Substitutions in a nanobody modelled against a DUF4160 domain-containing protein

Target, a DUF4160 domain-containing protein from Burkholderiales: MKPKIAWVILNMPAVLPPFRAWRIVIYPNDHRPPHVHVLGVEEHARFELLCDLARVKLYSQKGFTLQQLRQLAAYLTRHIGQLCQQWENIHG

Starting nanobody, the binder: EVQLVESGGGLVQAGGSLRLSCAASGSIDSIFYVGWYRQAPGKQRVVVASILEGFPPEYSNSVKGRFTISRDNAKNTVYLQMNSLKPEDTAVYYCWLEDLFADRYWGQGTQVTVSS

The predicted pose of the binder on its target:
Amino acid sequence: MKPKIAWVILNMPAVLPPFRAWRIVIYPNDHRPPHVHVLGVEEHARFELLCDLARVKLYSQKGFTLQQLRQLAAYLTRHIGQLCQQWENIHG
Amino acid sequence: EVQLVESGGGLVQAGGSLRLSCAASGSIDSIFYVGWYRQAPGKQRVVVASILEGFPPEYSNSVKGRFTISRDNAKNTVYLQMNSLKPEDTAVYYCWLEDLFADRYWGQGTQVTVSS
Repeated sequence: MKPKIAWVILNMPAVLPPFRAWRIVIYPNDHRPPHVHVLGVEEHARFELLCDLARVKLYSQKGFTLQQLRQLAAYLTRHIGQLCQQWENIHG
Repeated sequence: EVQLVESGGGLVQAGGSLRLSCAASGSIDSIFYVGWYRQAPGKQRVVVASILEGFPPEYSNSVKGRFTISRDNAKNTVYLQMNSLKPEDTAVYYCWLEDLFADRYWGQGTQVTVSS
């Protein structure tokens, strides 16, 4: 049901400040490899955290433009150390 | 699939300059990470310059201040300007491009030979 799913997503701690209106979260029940979700109203992307390489790669997405995905990848990569640590804190 | 052609190599005297080009067969707008590495005979390859989107260019200590990497998305081309060349810069130079999915593309290389 849409409100229950949205409520659960909104109660998950964001791991970074939102990039524009998009929330960046790590779900506690996700599996390796390390990754983050980027969530908008109609948009969803998953980026793998390439912690050894200190950057990200796009795994899947819906609703984003190419330029938005590039900007997201750069933002996530700028914070890669924090994201990798938070993944390990949650899933380690 | 993106195909890459490096050009601009050749024979040059020490102290001289060369500009290497890496021309892509299509748009490089999806490319997130670009760079150049070189491999001298009998040596391991070494990354000499790179640009990760959203960050300043990075250079190896051996070329910092002499080499400049740039990209021109309108021309689908990545460049390496090499100034103050030294004999130890002699190598085959390869460019690479990496897209948002971390798929990497590279060309056949271009030879740079720096004579004393």

The target site combined strand residues Leu50 and Arg55 to Leu58 with a helical face running from Leu66 to Arg78. Numbering is sequential along each chain, not by antibody convention. All structures and binding effects here are model predictions, and experiments might show otherwise. Each variant was compared with its parent, the best design up to that point.

The first variant was F32L/F55V/E98I. Binder Phe32 (CDR1) lay against target Ala73 and Ala74, Phe55 (CDR2) against target Thr77 and Arg78, and Glu98 (CDR3) formed a salt bridge with target Arg55. The combination appeared strongly unfavorable to predicted binding. Leu32 kept both alanines, Val55 reached only Arg78, and Ile98 touched Arg55 without pairing with its charge. The lost salt bridge was a plausible cause, though no substitution was isolated.

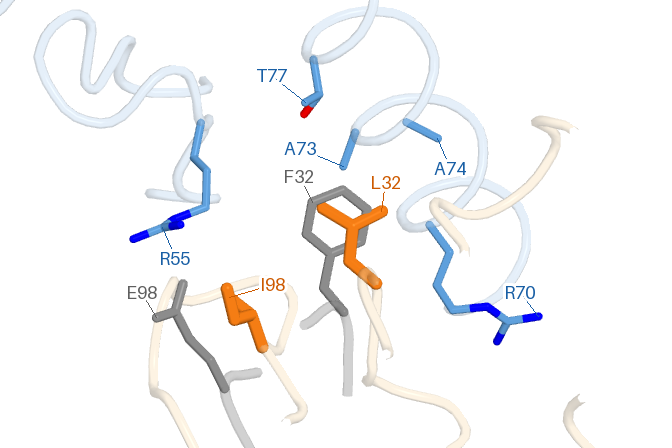
F32L and E98I near target Arg55, Ala73 and Ala74, with old side chains gray, new ones orange and target residues blue. Throughout, dashed lines are the polar contacts of just the one model drawn; the text counts only contacts that most of the models share.

Y33H replaced a CDR1 tyrosine that rested against target Arg55. Its effect on binding was evaluated, and the prediction was unfavorable. His33 only grazed the arginine, so the smaller ring probably gave up useful packing.

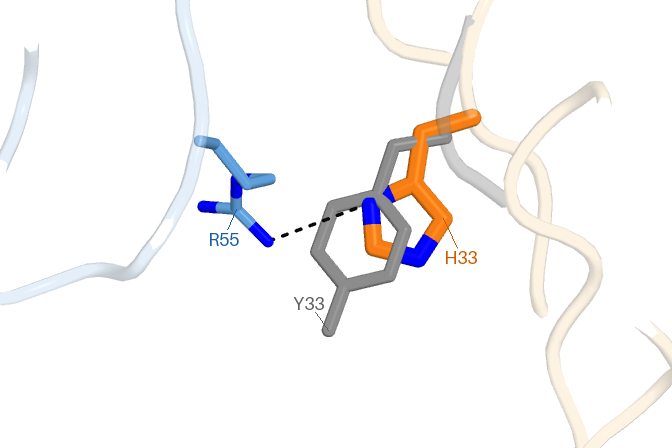
Y33H beside target Arg55.

E53D shortened a CDR2 glutamate that both lay along target Arg70 and formed a salt bridge with it. The variant's predicted binding paralleled the parent's. Asp53 lost the packing but kept the bridge, suggesting that charge mattered more than length. Glu53 stayed.

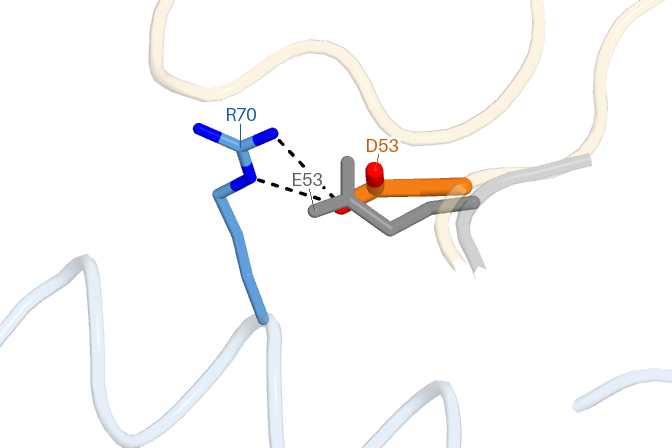
E53D beside target Arg70.

D29R reversed the charge of a CDR1 residue that had a backbone hydrogen bond with target Arg70. Modelled association was on par with the parent, which was retained. Arg29 found no lasting partner and binder Ser30 left target Leu66, while binder Phe32 gained target Arg55. This part of the loop seemed to tolerate change.

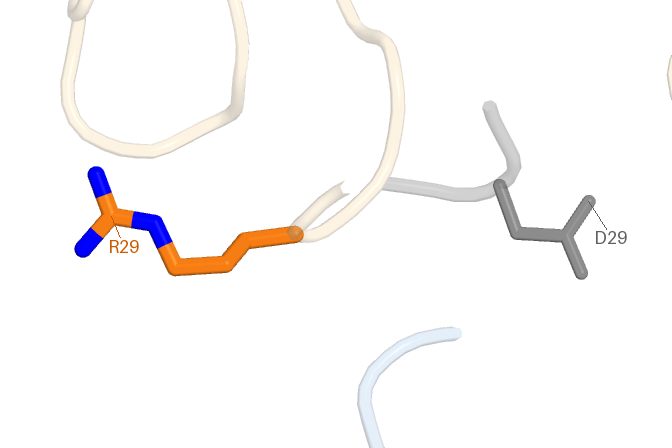
D29R, with the old binder overlaid on the new pose and no target residue near enough to draw.

L52F enlarged a CDR2 leucine that only brushed target Arg55 and Thr77. Predicted affinity came out far behind the parent's. The variant could not be placed reliably on the target; perhaps the rigid ring did not fit where leucine had.

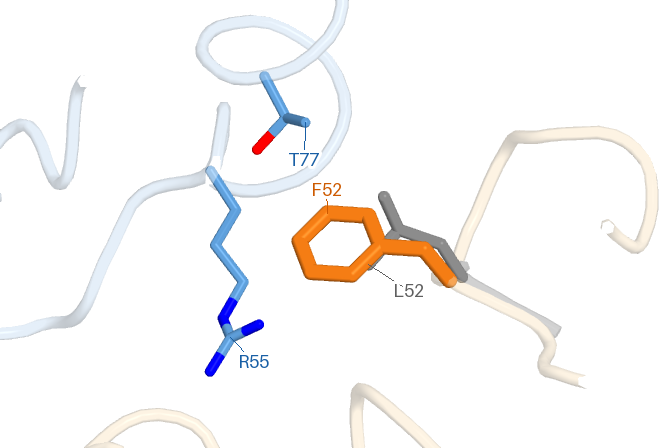
L52F near target Arg55 and Thr77.

F55S/D103N/R104D spanned CDR2 and CDR3. Binder Phe55 covered target Thr77 and Arg78, Asp103 had no stable contact, and Arg104 sat near the like charge of target Arg55. Per the model, the set probably enhanced recognition, and it became the parent. Ser55 hydrogen-bonded to Arg78, Asp104 formed a salt bridge with Arg55, and Asn103 remained unengaged. Binder Leu52 settled against target Ala74 and Thr77, while binder Tyr33 left Arg55. Turning repulsion into attraction likely helped, but credit could not be divided among the three.

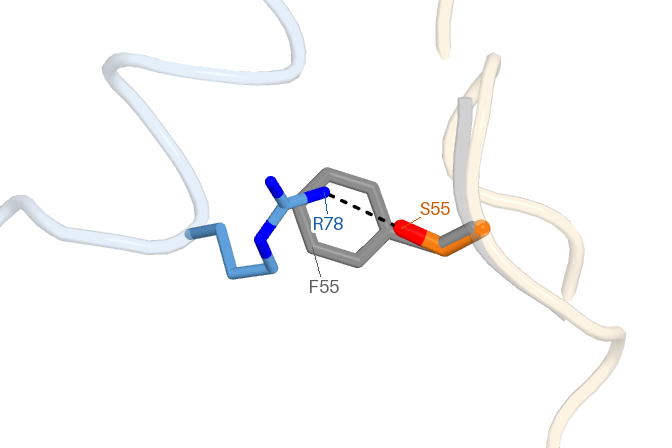
F55S beside target Arg78, with the old binder overlaid on the new pose.

S30I/L52T/F101L altered all three loops. Binder Ser30 skimmed target Arg70, Leu52 contacted target Ala74, Thr77 and Arg78, and Phe101 leaned on target Leu58. In this parent, the substitutions appeared highly unfavorable to modelled binding. No dependable pose emerged. Shrinking two hydrophobic side chains at once may have removed too much packing, though Ile30 could not be excluded.

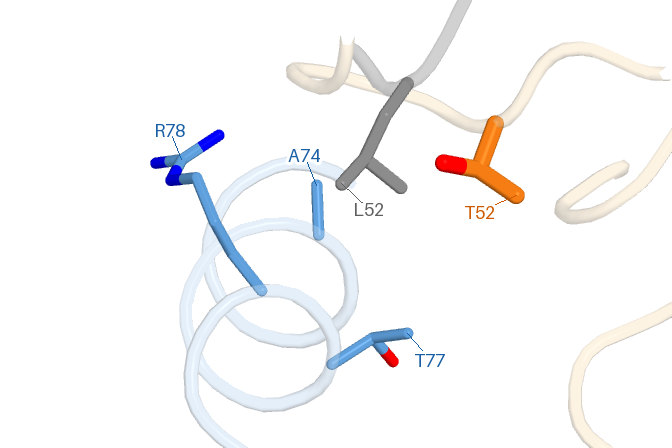
L52T near target Ala74, Thr77 and Arg78.

F32Y/F101Y/A102G added two hydroxyls and removed a methyl. Binder Phe32 lay against target Arg70, Ala73 and Ala74, Phe101 against target Leu58, and Ala102 against target Lys57. The predicted effect on binding was very unfavorable. The pose shifted, with Tyr32 hydrogen-bonding to target Thr77 and the backbone of target Val56. Tyr101 kept Leu58, but Gly102 hardly reached Lys57, and binder Ser55 lost its bond to target Arg78. The new hydrogen bonds apparently did not make up for the disturbed fit.

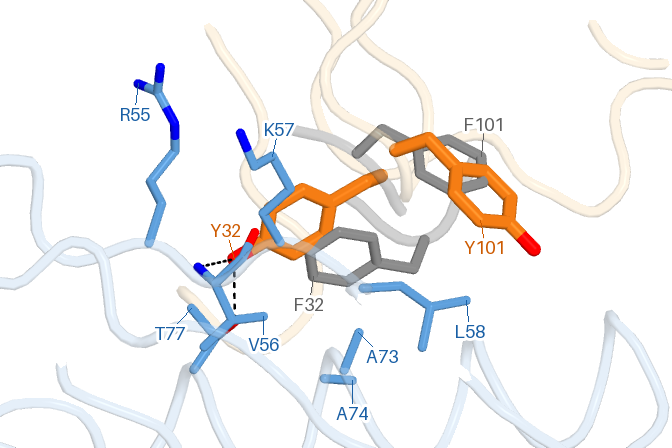
F32Y and F101Y among target Val56, Leu58, Ala73 and Thr77.

I31Y/E53Y/F101Y introduced three tyrosines. Binder Ile31 lightly touched target Arg70, Glu53 contacted target Gln71 and paired with Arg70, and Phe101 met target Leu58. The variant's computed binding fell far short of the parent's. Tyr31 had no steady partner, Tyr101 kept Leu58, and Tyr53 preserved the packing but not the salt bridge. That loss may have mattered, although Tyr101, shared with the preceding variant, was also suspect.

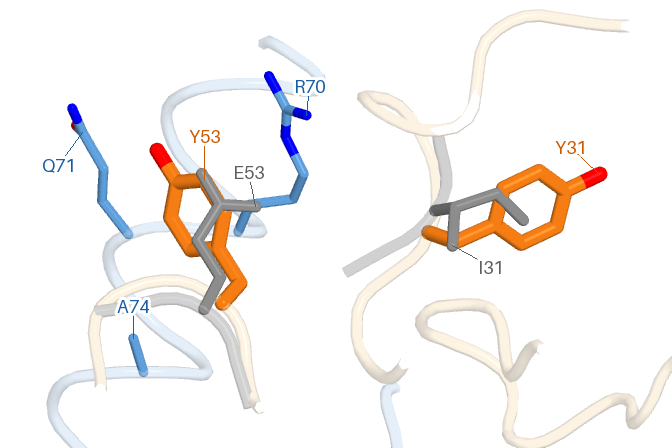
E53Y and I31Y near target Arg70, Gln71 and Ala74, with the old binder overlaid on the new pose.

Y33H was tried in the current parent, where binder Tyr33 only grazed target Thr77. Predicted association was favored over the parent, and the substitution was carried forward. His33 made no persistent contact, but binder Ala102 gained a backbone hydrogen bond with target Arg55, and binder Arg71 no longer sat near the like charge of target Arg70. The benefit was probably indirect. Unlike in the starting design, the tyrosine had no Arg55 packing to lose, which may explain the reversal.

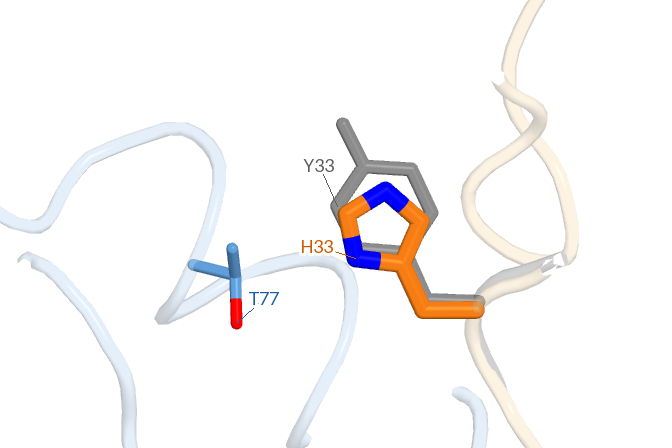
Y33H near target Thr77.

A102M lengthened the CDR3 alanine that contacted target Lys57 and made the backbone bond with target Arg55. Modelled affinity came out well behind the parent's. Met102 touched target Leu50, Arg55 and Lys57, but the backbone bond disappeared and binder Leu52 lost its hold on the helix. The extra bulk probably kept the nanobody from seating closely.

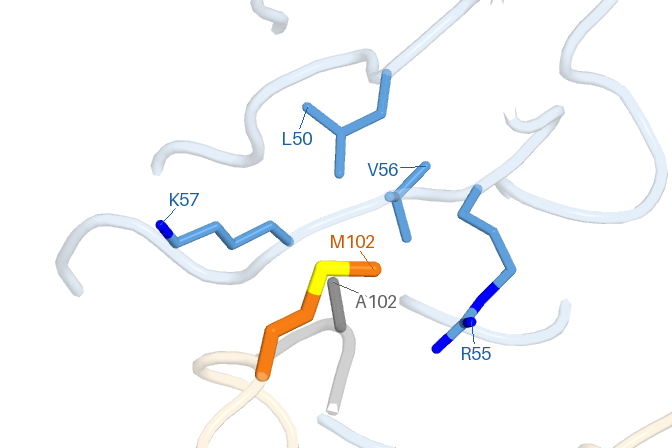
A102M among target Leu50, Arg55, Val56 and Lys57.

F32R put a positive charge in place of the binder ring lying on target Arg70, Ala73 and Ala74. Per the model, it probably impaired recognition severely. The complex had no well-defined arrangement. A cation likely suited neither the nonpolar alanines nor the neighboring arginine.

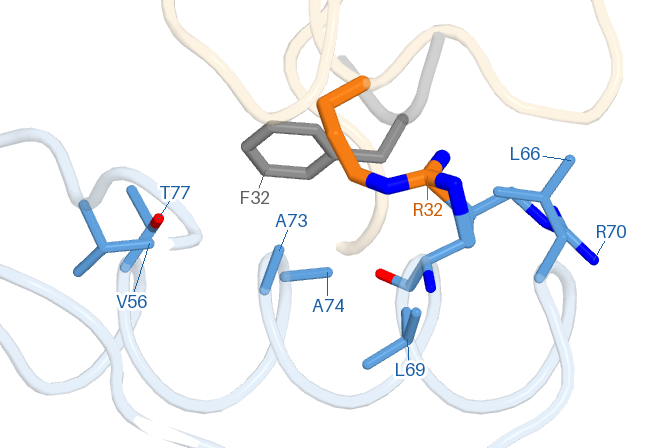
F32R near target Leu69, Arg70, Ala73 and Ala74.

L100Q changed a CDR3 leucine that nestled against target Leu58, Leu69 and Arg70 and shared a backbone-to-backbone hydrogen bond with Leu58. It appeared strongly unfavorable to predicted binding, and no trustworthy pose was found. Glutamine could in principle make the same backbone bond, so the likelier problem was a polar amide among leucines.

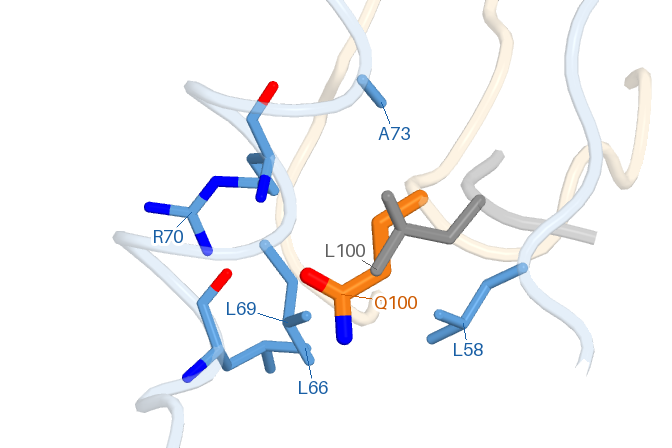
L100Q near target Leu58, Leu69 and Arg70, with the variant overlaid on the earlier pose.

S30R/I31Y/E53D involved the binder residues around target Arg70. Ser30 and Ile31 brushed it, Ser30 also skimmed target Leu66, and Glu53 supplied packing and a salt bridge. The predicted effect on binding was unfavorable. Arg30 rested on Leu66, Tyr31 stayed peripheral and Asp53 kept the bridge, but binder Asp29 left Leu66 and binder Leu100 left Arg70. Since E53D alone had been neutral in an earlier parent, the bulkier CDR1 residues were the likelier cause.

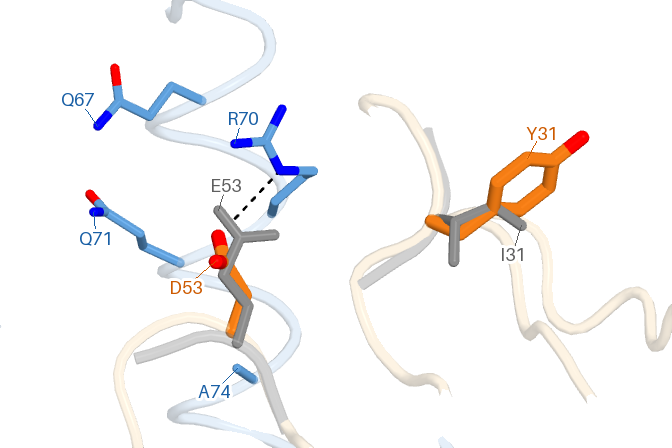
E53D and I31Y near target Gln67, Arg70, Gln71 and Ala74.

F101E exchanged the CDR3 ring on target Leu58 for an acid. The variant's modelled binding greatly underperformed the parent's, and its position on the target was uncertain. Even with target Lys57 nearby, a carboxylate was presumably a poor substitute for hydrophobic contact.

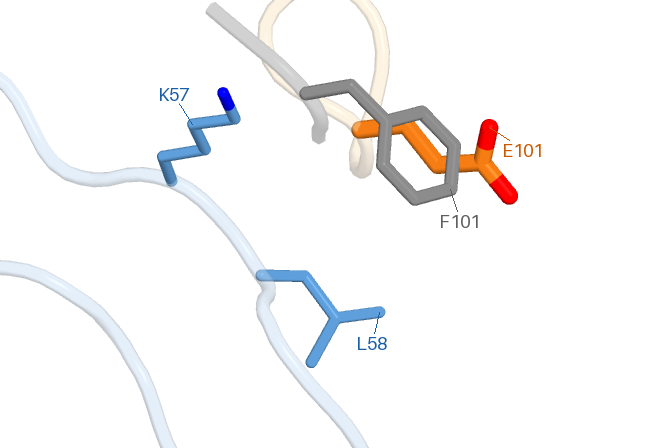
F101E near target Lys57 and Leu58, with the variant overlaid on the earlier pose.

S30T added a methyl to a CDR1 serine in marginal contact with target Leu66 and Arg70. Predicted association matched the parent's. Thr30 touched the same residues just as lightly, consistent with a position at the rim. Ser30 stayed.

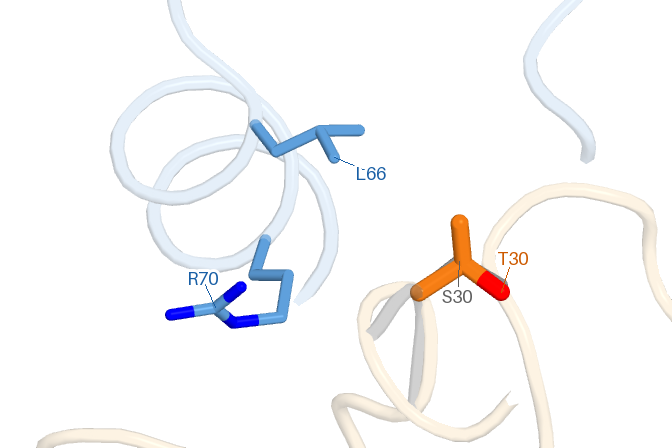
S30T near target Leu66 and Arg70.

A102E placed an acid at the binder alanine that touched target Lys57 and bonded through its backbone to target Arg55. Computed affinity came out behind the parent's. Glu102 contacted target Leu50, Arg55 and Lys57, yet formed no salt bridge and lost the backbone bond. As with methionine, a long side chain seemed to prevent close approach.

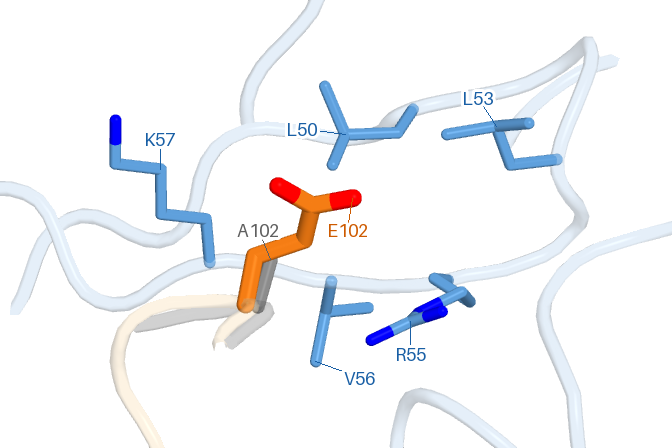
A102E among target Leu50, Arg55 and Lys57.

The best design carried Y33H/F55S/D103N/R104D. It had a confidently modelled interface and was predicted to bind far better than the starting nanobody.

Final sequence: EVQLVESGGGLVQAGGSLRLSCAASGSIDSIFHVGWYRQAPGKQRVVVASILEGSPPEYSNSVKGRFTISRDNAKNTVYLQMNSLKPEDTAVYYCWLEDLFANDYWGQGTQVTVSS

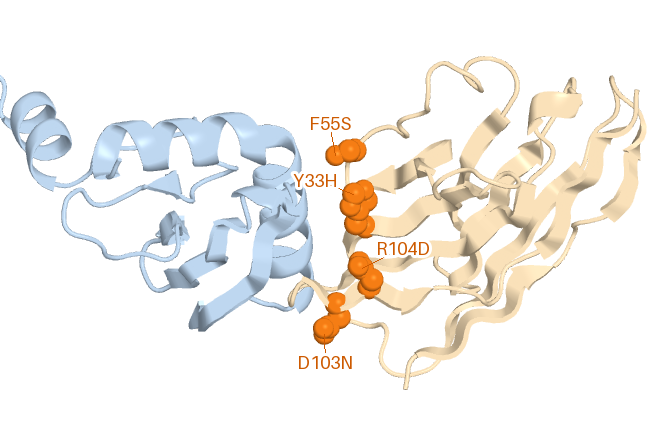
The final complex, with the target pale blue, the binder pale orange and side chains that differ from the start shown as orange spheres.

Overall, the predictions favored a hydrophobic center surrounded by partners for the target's arginines. Binder Leu100 and Phe101 covered target Leu58, with Leu100 also reaching Leu69, while binder Phe32 and Leu52 covered the helix around Ala73, Ala74 and Thr77. The favored design set acids at binder positions 98 and 104 against target Arg55, an acid at 53 against target Arg70, and Ser55 as a hydrogen-bond partner for target Arg78. A small alanine at binder position 102 allowed a backbone bond to the target strand. Histidine was preferred at 33 only once the tyrosine had left target Arg55, and positions 29 and 30 tolerated some change.

The predictions argued against charged or polar side chains at binder positions 32, 100 and 101, an aromatic ring at 52, and long side chains at 102. Less directly, they also disfavored removing the acids at 53 and 98 or keeping a positive charge at 104.